# Designing a minibinder against a Listeria TetR family protein

The target, a TetR family regulatory protein from Listeria or possibly one domain of it: MSSFQDYFALDIKDRINHPFQSGFDTVYMDMQLALEKQKNDDTFFKTMASFFLTEFQKDIEANIDKLTVASDIPPDLLTYIYAANLGAIMYWSQQMTEPADWAQMDTLFKAVLPVKIDL

The starting binder, 93 residues long: GKLKKELEGLSNAEKTKKVTDNVVGIVMNNFPVDEDRIRAVASRVAEHLVKNEAPLGKFLAFMVLLEVKQQAGKKVTKEKLDEVYDELLDLLD

A model of the two together, with the target as the first chain:
């Protein structure tokens, strides 16, 4: 039931600590549906990617003073890694024959994120 | 599209407002949905597209109609959604 707007209205703590239990799967599936309907439209893909990366970057920038980031990661690269890790875990979960375990996916996300978050 | 000439010479803020107002108008004429939520998504997406000089049409229409579908659910048909999508594209290019 979570929409894009509802997901991005959550506290950054929820989106970072338990994105999958917070409804990121719904956001991802909506993006996936959009890409399937706009197959072979590179401009649409680039526009959608730019929009969502900008939204993630706003989250990181608005909350940077609450994040403990590895000292050598530029903030824009951090945004790309954050978004890519969410997508990779979603893609991996879709290859499994068993139902998704959102709590497990959140644990994996935390394990691969190069940011320590004091939230 | 029908709106393109009206945007010439406008600031980014003026473009965003004009695009948002026209998109909201089309949606409210066609669907029994909460205007404030439609306006919020339309303005948020339009602001991004205007700032980055990105195409206004397909992505903005998609995001707005995704919100319509989430609000109205079974009260809207795929046929009606497709019809309004085409109307939004005619407006926006």
């Amino acid at each position: 039931m979570s929409s894009f707007q509802d997901y991005f209205a959550l506290d950054i703590k929820d989106r970072i600590n338990h994105p999958f239990q917070s409804g990121f799967d719904t956001v991802y599936m909506d993006m996936q549906l959009a890409l399937e309907k706009q197959k072979n439209d590179d401009t649409f893909f680039k526009t959608m990617a730019s929009f969502f990366l900008t939204e993630f970057q706003k989250d990181i920038e608005a909350n940077i003073d609450k994040l403990t980031v590895a000292s050598d990661i530029p903030p824009d690269l951090l945004t790309y890694i954050y978004a890519a890790n969410l997508g990779a875990i979603m893609y991996w979960s879709q290859q499994m024959t068993e139902p998704a375990d959102w709590a497990q996916m959140d644990t994996l996300f935390k394990a691969v994120l190069p940011v320590k978050i004091d939230l | 599209g029908k709106l393109k000439k009206e945007l010439e010479g406008l600031s980014n803020a003026e473009k965003t407002k004009k695009v948002t107002d026209n998109v909201v108008g089309i949606v409210m004429n066609n669907f029994p949905v909460d205007e404030d939520r439609i306006r919020a998504v339309a303005s948020r997406v339009a602001e991004h597209l205007v700032k980055n000089e990105a195409p206004l049409g397909k992505f903005l229409a998609f995001m707005v109609l995704l919100e319509v579908k989430q609000q109205a659910g079974k009260k809207v048909t795929k046929e009606k959604l497709d019809e309004v999508y085409d109307e939004l594209l005619d407006l926006l290019d």

The site combines a hydrophobic patch on the target (F4, A34, F44, M48, F51, F52) with polar and charged residues such as S3, Q5, D6, D30, D41 and E55. The binder meets it mainly with helix 3 (including R37, V41, R44, V45 and H48) and helix 4 (including K58, F59, F62, M63, L66, E67 and Q70).

All structures are computed, and every verdict on binding comes from a predicted interface score, not a measurement. Each step edits the template, the best design so far. Edits always name binder residues.

## Polar contacts around the hydrophobic patch

What happens when H48F in helix 3 joins E67M and Q70R in helix 4? The variant scores below the template. F48 still lies against the target's S50, F51 and T54, but its ring cannot make histidine's hydrogen bonds to S50 and the F51 backbone. M67 gives up a hydrogen bond to the target's Q5, while R70 gains a salt bridge to D30 and a hydrogen bond to the S2 backbone. The lost bonds may outweigh the new ones, though no edit is isolated.

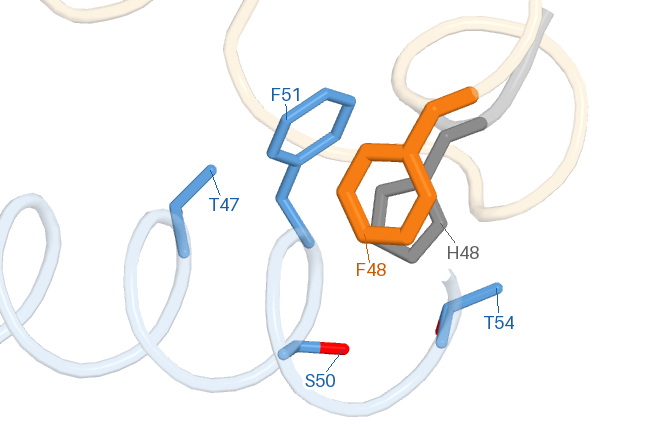
H48F beside the target's S50, F51 and T54, with the old side chain gray, the new one orange and target residues blue. Throughout, dashed lines are the polar contacts of just the one model drawn; the text follows the consensus of the predictions, so the two can differ.

How does Q70L fare alone? The modelled interface deteriorates. Leucine rests on the target's S3 as glutamine does, but the binder's E67 loses its hydrogen bond to Q5 and R44 leaves the target's F4. A nonpolar side chain may be a poor match for this polar edge.

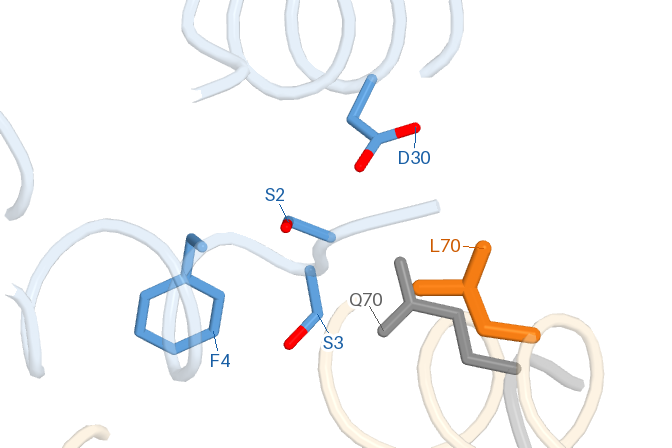
Q70L with the target's S2, S3, F4 and D30.

What does K58L do in helix 4? It scores below the template. Leucine keeps lysine's packing against the target's F44, but has no amine for the hydrogen bond to Q38 or the salt bridge to D41. Losing these may be the cost in this template.

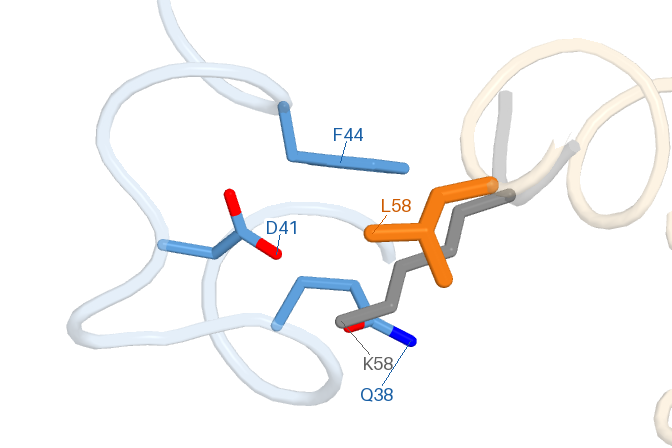
K58L with the target's Q38, D41 and F44.

What follows from reversing a charge with E67K? The modelled interface deteriorates sharply. Lysine trades the hydrogen bond to the target's Q5 for one to S3 and a salt bridge to D6, which looks attractive. However, the binder's R37 loses its backbone hydrogen bond with Q5, and R44 and F59 lose contact with the target's F4 and F52. K67 may crowd R37, another positive residue already paired with D6.

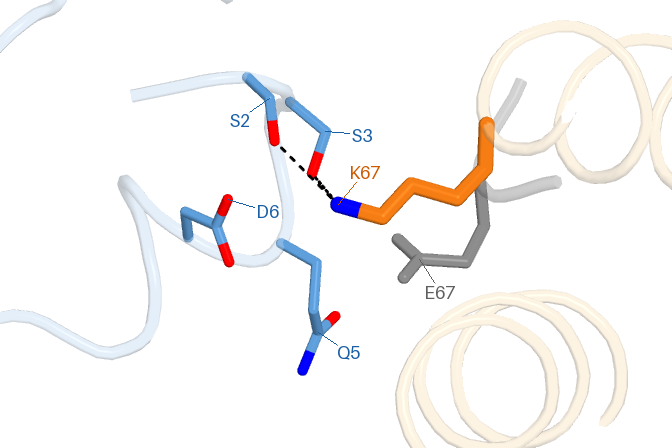
E67K with the target's S2, S3, Q5 and D6.

## Helix 4 and the target's phenylalanines

How do P55D, in the loop before helix 4, M63K and E67Q fare together? They score far below the template, and the binder can no longer be placed reliably. In the template, P55 touches the target's T43, M63 lies against F4 and F52, and E67 bonds to Q5. Burying a lysine among aromatic rings is a plausible problem, but the other edits may contribute.

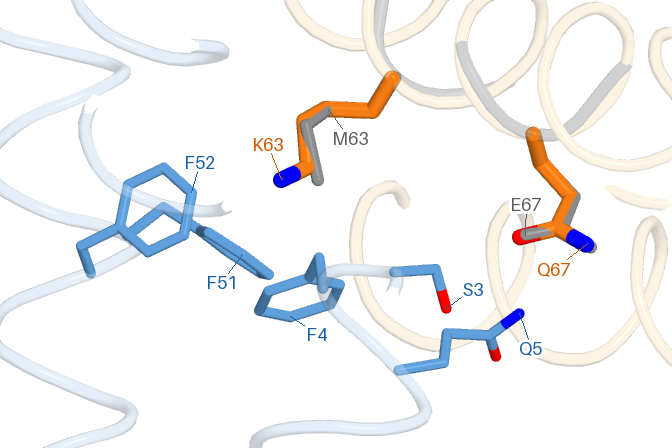
M63K and E67Q laid onto the template's pose, near the target's F4, Q5, F51 and F52.

What comes of F62K in helix 4? The modelled interface improves, and this variant becomes the template. Lysine packs against the target's A34 and F44 just as phenylalanine does, and the binder's L66 gains contact with L33. The binder's F59 loses contact with F52 and Y85 loses its hydrogen bond to Q38, so the contacts do not fully explain the gain. Position 62 may suit a side chain with a nonpolar stem and a polar tip.

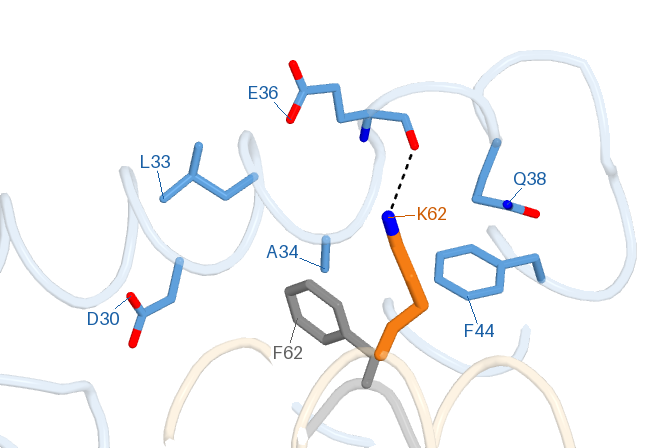
F62K with the target's L33, A34, E36 and F44.

What is the effect of M63A? The variant scores far below the template. Methionine reaches the target's F4 and F52, whereas alanine makes no lasting contact. The binder's R37 and V41 also lose hydrogen bonds with the target's S3 and Q5. Shortening the side chain probably leaves a gap that loosens the neighboring interface.

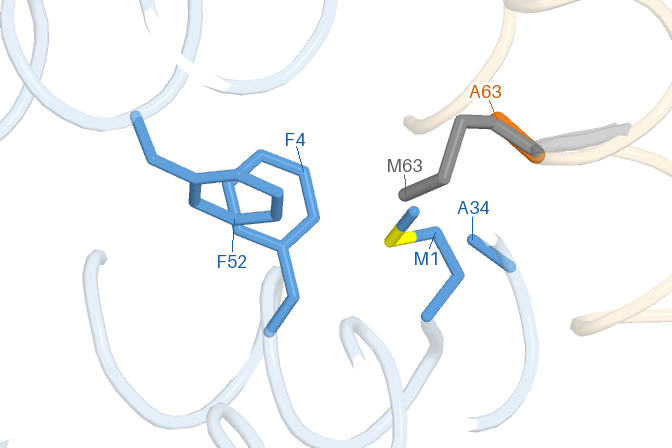
M63A with the target's F4, A34 and F52.

Where do L66I, Q70R and A72R, all in helix 4, leave the design? It scores above the template, and all three edits are carried forward. Position 66 shifts its packing from the target's D30 and L33 to L33 and A34, a wholly nonpolar pair. Q70 in this template touches M1 and hydrogen-bonds to D30; R70 keeps M1, adds S3, bonds to the S2 backbone and forms a salt bridge with D30. Position 72 stays off the target. Either interface edit could help, but neither is isolated, and Q70R also appears in the lower-scoring first step.

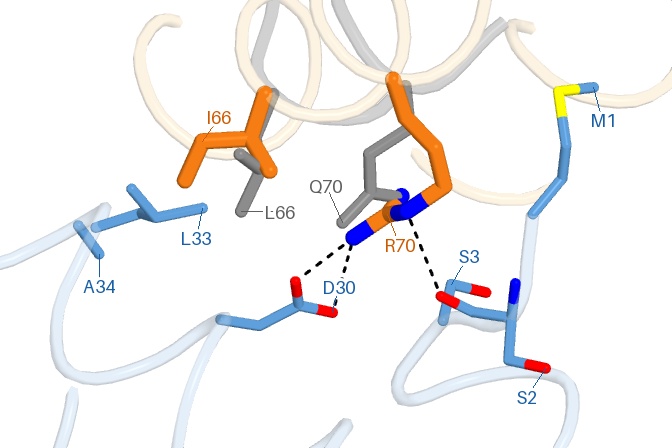
Q70R and L66I with the target's M1, S2, S3, D30, L33 and A34.

## Charges and packing across helices 3 and 4

What happens with R37I and R44E in helix 3, plus R70Q? The modelled interface deteriorates severely, leaving no dependable pose. In the template, these arginines pair with the target's D6, E55 and D30, respectively. None of the replacements can form those salt bridges, and E44 would face a like charge in E55. The target's acidic residues probably favor positive partners, though each arginine's share is unknown.

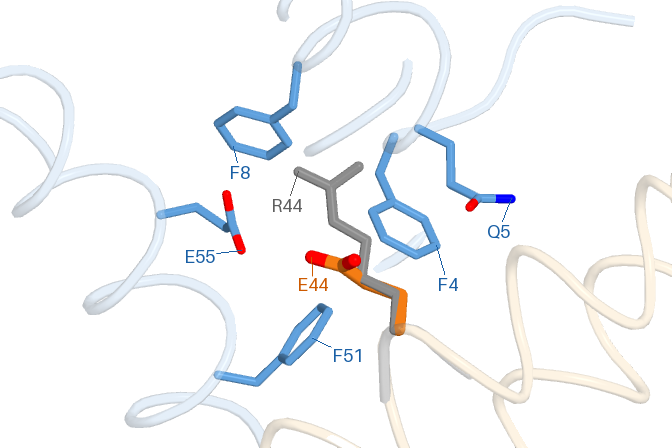
R44E laid onto the template's pose, near the target's F4, F51 and E55.

How does the combination F59G, M63F and I66Q perform? It scores far below the template, and the prediction cannot settle on a binding position. Glycine removes the ring that spans the target's F44, T47, M48, F51 and F52, and it tends to destabilize helices. F63 puts a rigid ring where methionine meets F4, and Q66 brings a polar group to L33 and A34. Any of these could disrupt the hydrophobic center.

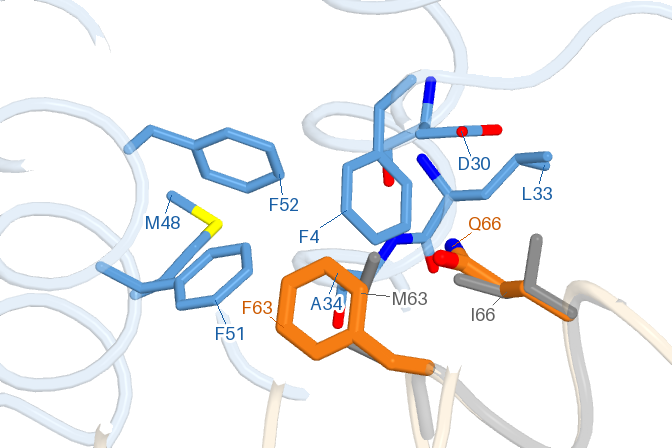
M63F and I66Q laid onto the template's pose, near the target's F4, L33, A34 and F52.

What results from V45I, K58E and, in helix 5, K78W? The score is essentially unchanged, and the template stays. I45 packs on the target's F51 as valine does. E58 keeps contact with F44 but turns the salt bridge with D41 into a meeting of like charges, while W78 removes a like-charge approach to the target's K37. The effects may cancel. The salt bridge at 58 therefore looks dispensable in this combination, despite the drop with K58L.

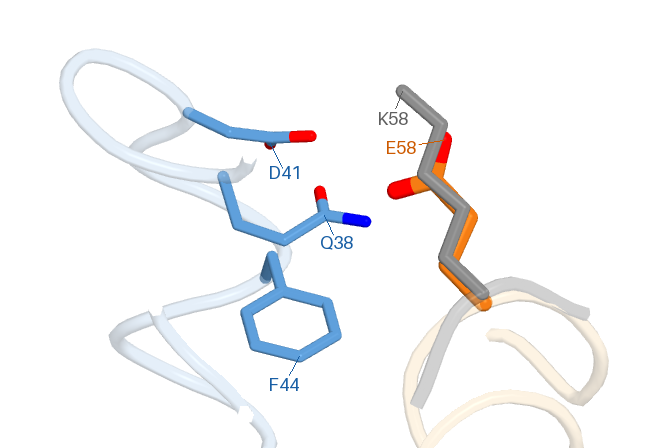
K58E with the target's Q38, D41 and F44.

What do H48F, K62R and I66N do together? The modelled interface deteriorates greatly, and the binder shifts on the target. F48 again lacks the hydrogen bonds to the target's S50 and F51. In this template K62 bonds to the backbone of L33 and E36; R62 loses both bonds and instead lies along K37, Q38 and F44. N66 exchanges packing on L33 and A34 for a hydrogen bond to the D30 backbone. Several anchors change at once, so the blame cannot be divided.

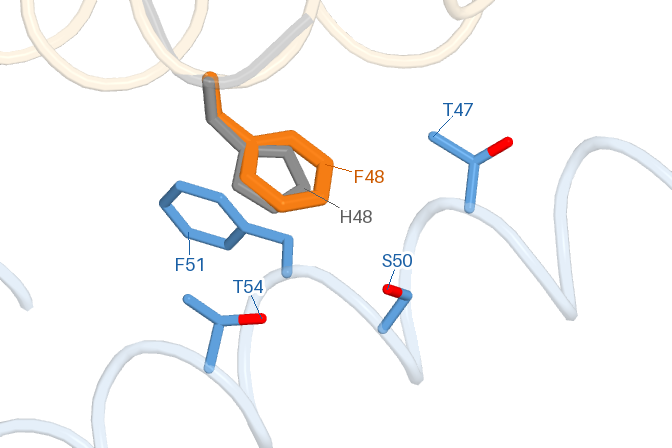
H48F with the target's T47, S50, F51 and T54.

How does I66R fare on its own? It scores far below the template. Arginine gains a salt bridge to the target's D30 and still touches L33, but leaves A34, and the binder's V41 loses contact with F4. Since R70 already pairs with D30, another positive charge may add little, while compact hydrophobic packing is sacrificed.

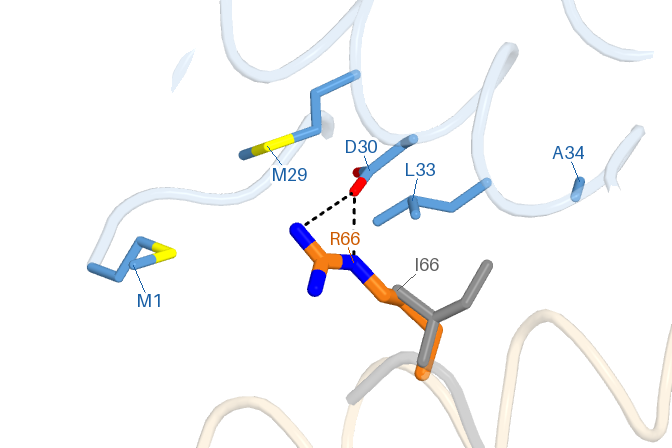
I66R with the target's D30, L33 and A34.

What follows from H48T, K58H and E67S? The variant lands far below the template, with no trustworthy placement. Threonine is probably too short to reproduce H48's bonds to the target's S50 and F51, and mostly neutral histidine is a poor substitute for K58 opposite D41. E67 only grazes S3 in this template. Position 48 is a reasonable suspect, but it is not tested alone.

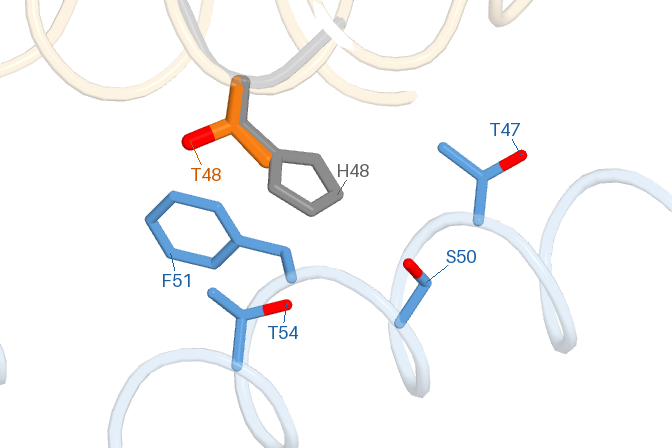
H48T laid onto the template's pose, near the target's S50, F51 and T54.

## Nonpolar side chains in and beyond the interface

What does V45F do in helix 3? The modelled interface deteriorates steeply. The ring keeps valine's contact with the target's F51 and adds F4, but the binder's V41 and M63 both lose F4, and F59 loses F52. Phenylalanine appears to displace its neighbors, whereas the smaller isoleucine was tolerated here in combination.

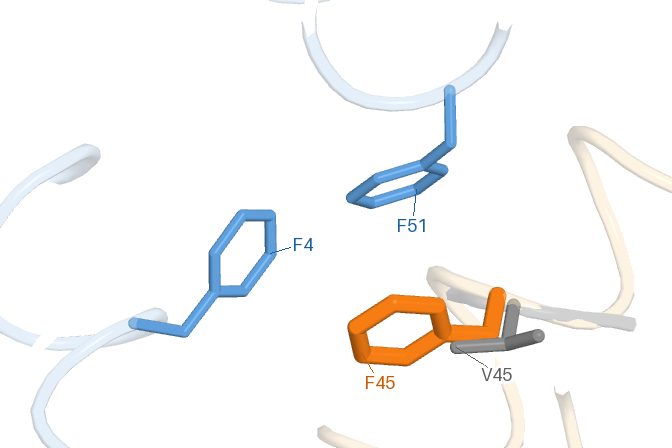
V45F with the target's F4 and F51.

How do the smaller side chains of V41A, F59L and I66V perform? They score far below the template, and the binder moves. The original residues cover the target's F4 and Q5, the patch from F44 to F52, and L33 and A34, respectively. None of the replacements holds a lasting contact. Although they are still nonpolar, together they probably lack the volume to fill the site.

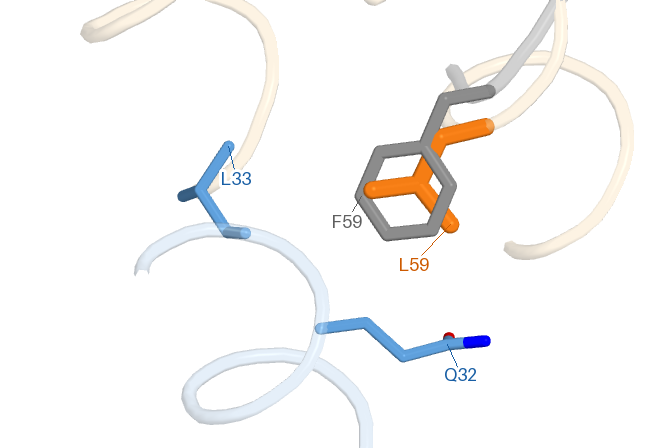
F59L with the old binder laid onto the new pose, near the target's Q32 and L33.

What about V19I, in helix 2? It scores about level with the template, which is kept. Neither side chain engages the target. The binder's P55 and Q71 pick up contacts with T43 and M1, to no clear benefit. Such a mild edit away from the interface would be expected to matter little.

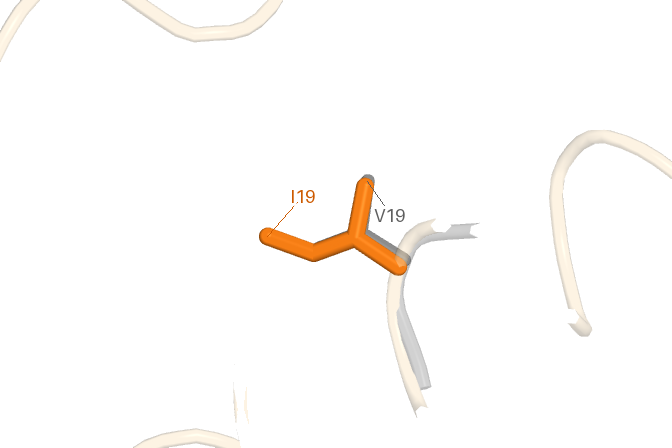
V19I, with no target residue close enough to be drawn.

What comes of V41L and R44Y in helix 3, with Q71K in helix 4? The modelled interface deteriorates drastically, and the pose becomes uncertain. Tyrosine cannot replace R44's salt bridge to the target's E55, and leucine may crowd the space where V41 meets F4 and Q5. Q71 has no stable contact in the template, so the helix 3 edits are the likelier causes.

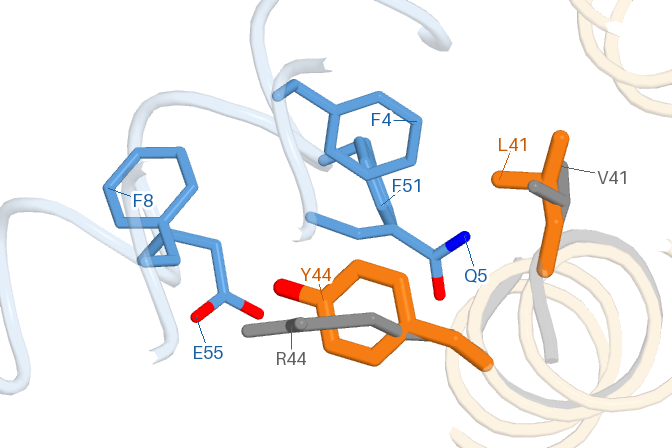
R44Y and V41L laid onto the template's pose, near the target's F4, Q5, F51 and E55.

## What the target wants from a binder

The best design carries F62K, L66I, Q70R and A72R, and it scores far above the start, with a confidently predicted interface.

Its sequence: GKLKKELEGLSNAEKTKKVTDNVVGIVMNNFPVDEDRIRAVASRVAEHLVKNEAPLGKFLAKMVLIEVKRQRGKKVTKEKLDEVYDELLDLLD

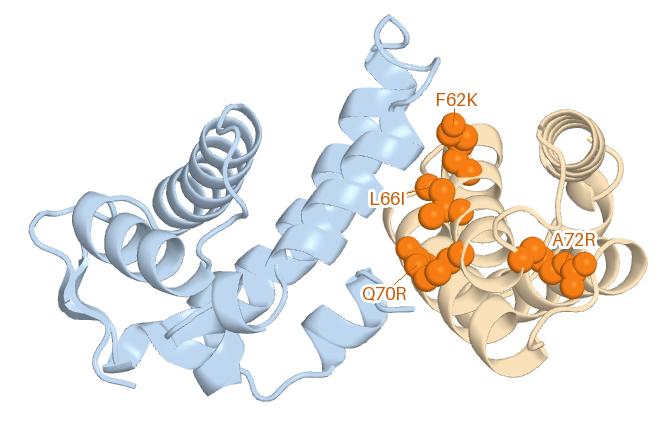
The final complex, with the target pale blue, the binder pale orange and side chains that differ from the start as orange spheres.

The predictions favor a closely fitted hydrophobic center. The binder's F59 covers the target's F44, M48, F51 and F52, M63 reaches F4, and I66 sits on L33 and A34. Modest aliphatic side chains suit positions 41 and 45, against F4 and F51. Single edits support keeping length at 63, limited bulk at 45 and nonpolar character at 66; the case for F59 and V41 rests on contacts and combined edits.

Around this center, the predictions favor polar side chains with specific partners: arginines at 37, 44 and 70 for the target's D6, E55 and D30, and histidine at 48 for S50 and the F51 backbone. These preferences also come largely from combined edits. Lysine at 62 is favored on its own, packing on A34 and F44 and, in the final design, bonding to the backbone of L33 and E36. Lysine at 58 pairs with D41 but appears less essential.

The predictions disfavor hollowing out or overfilling the center, putting leucine at 58 or 70, and adding positive charge at 66 or 67, where a new salt bridge comes at the expense of existing contacts.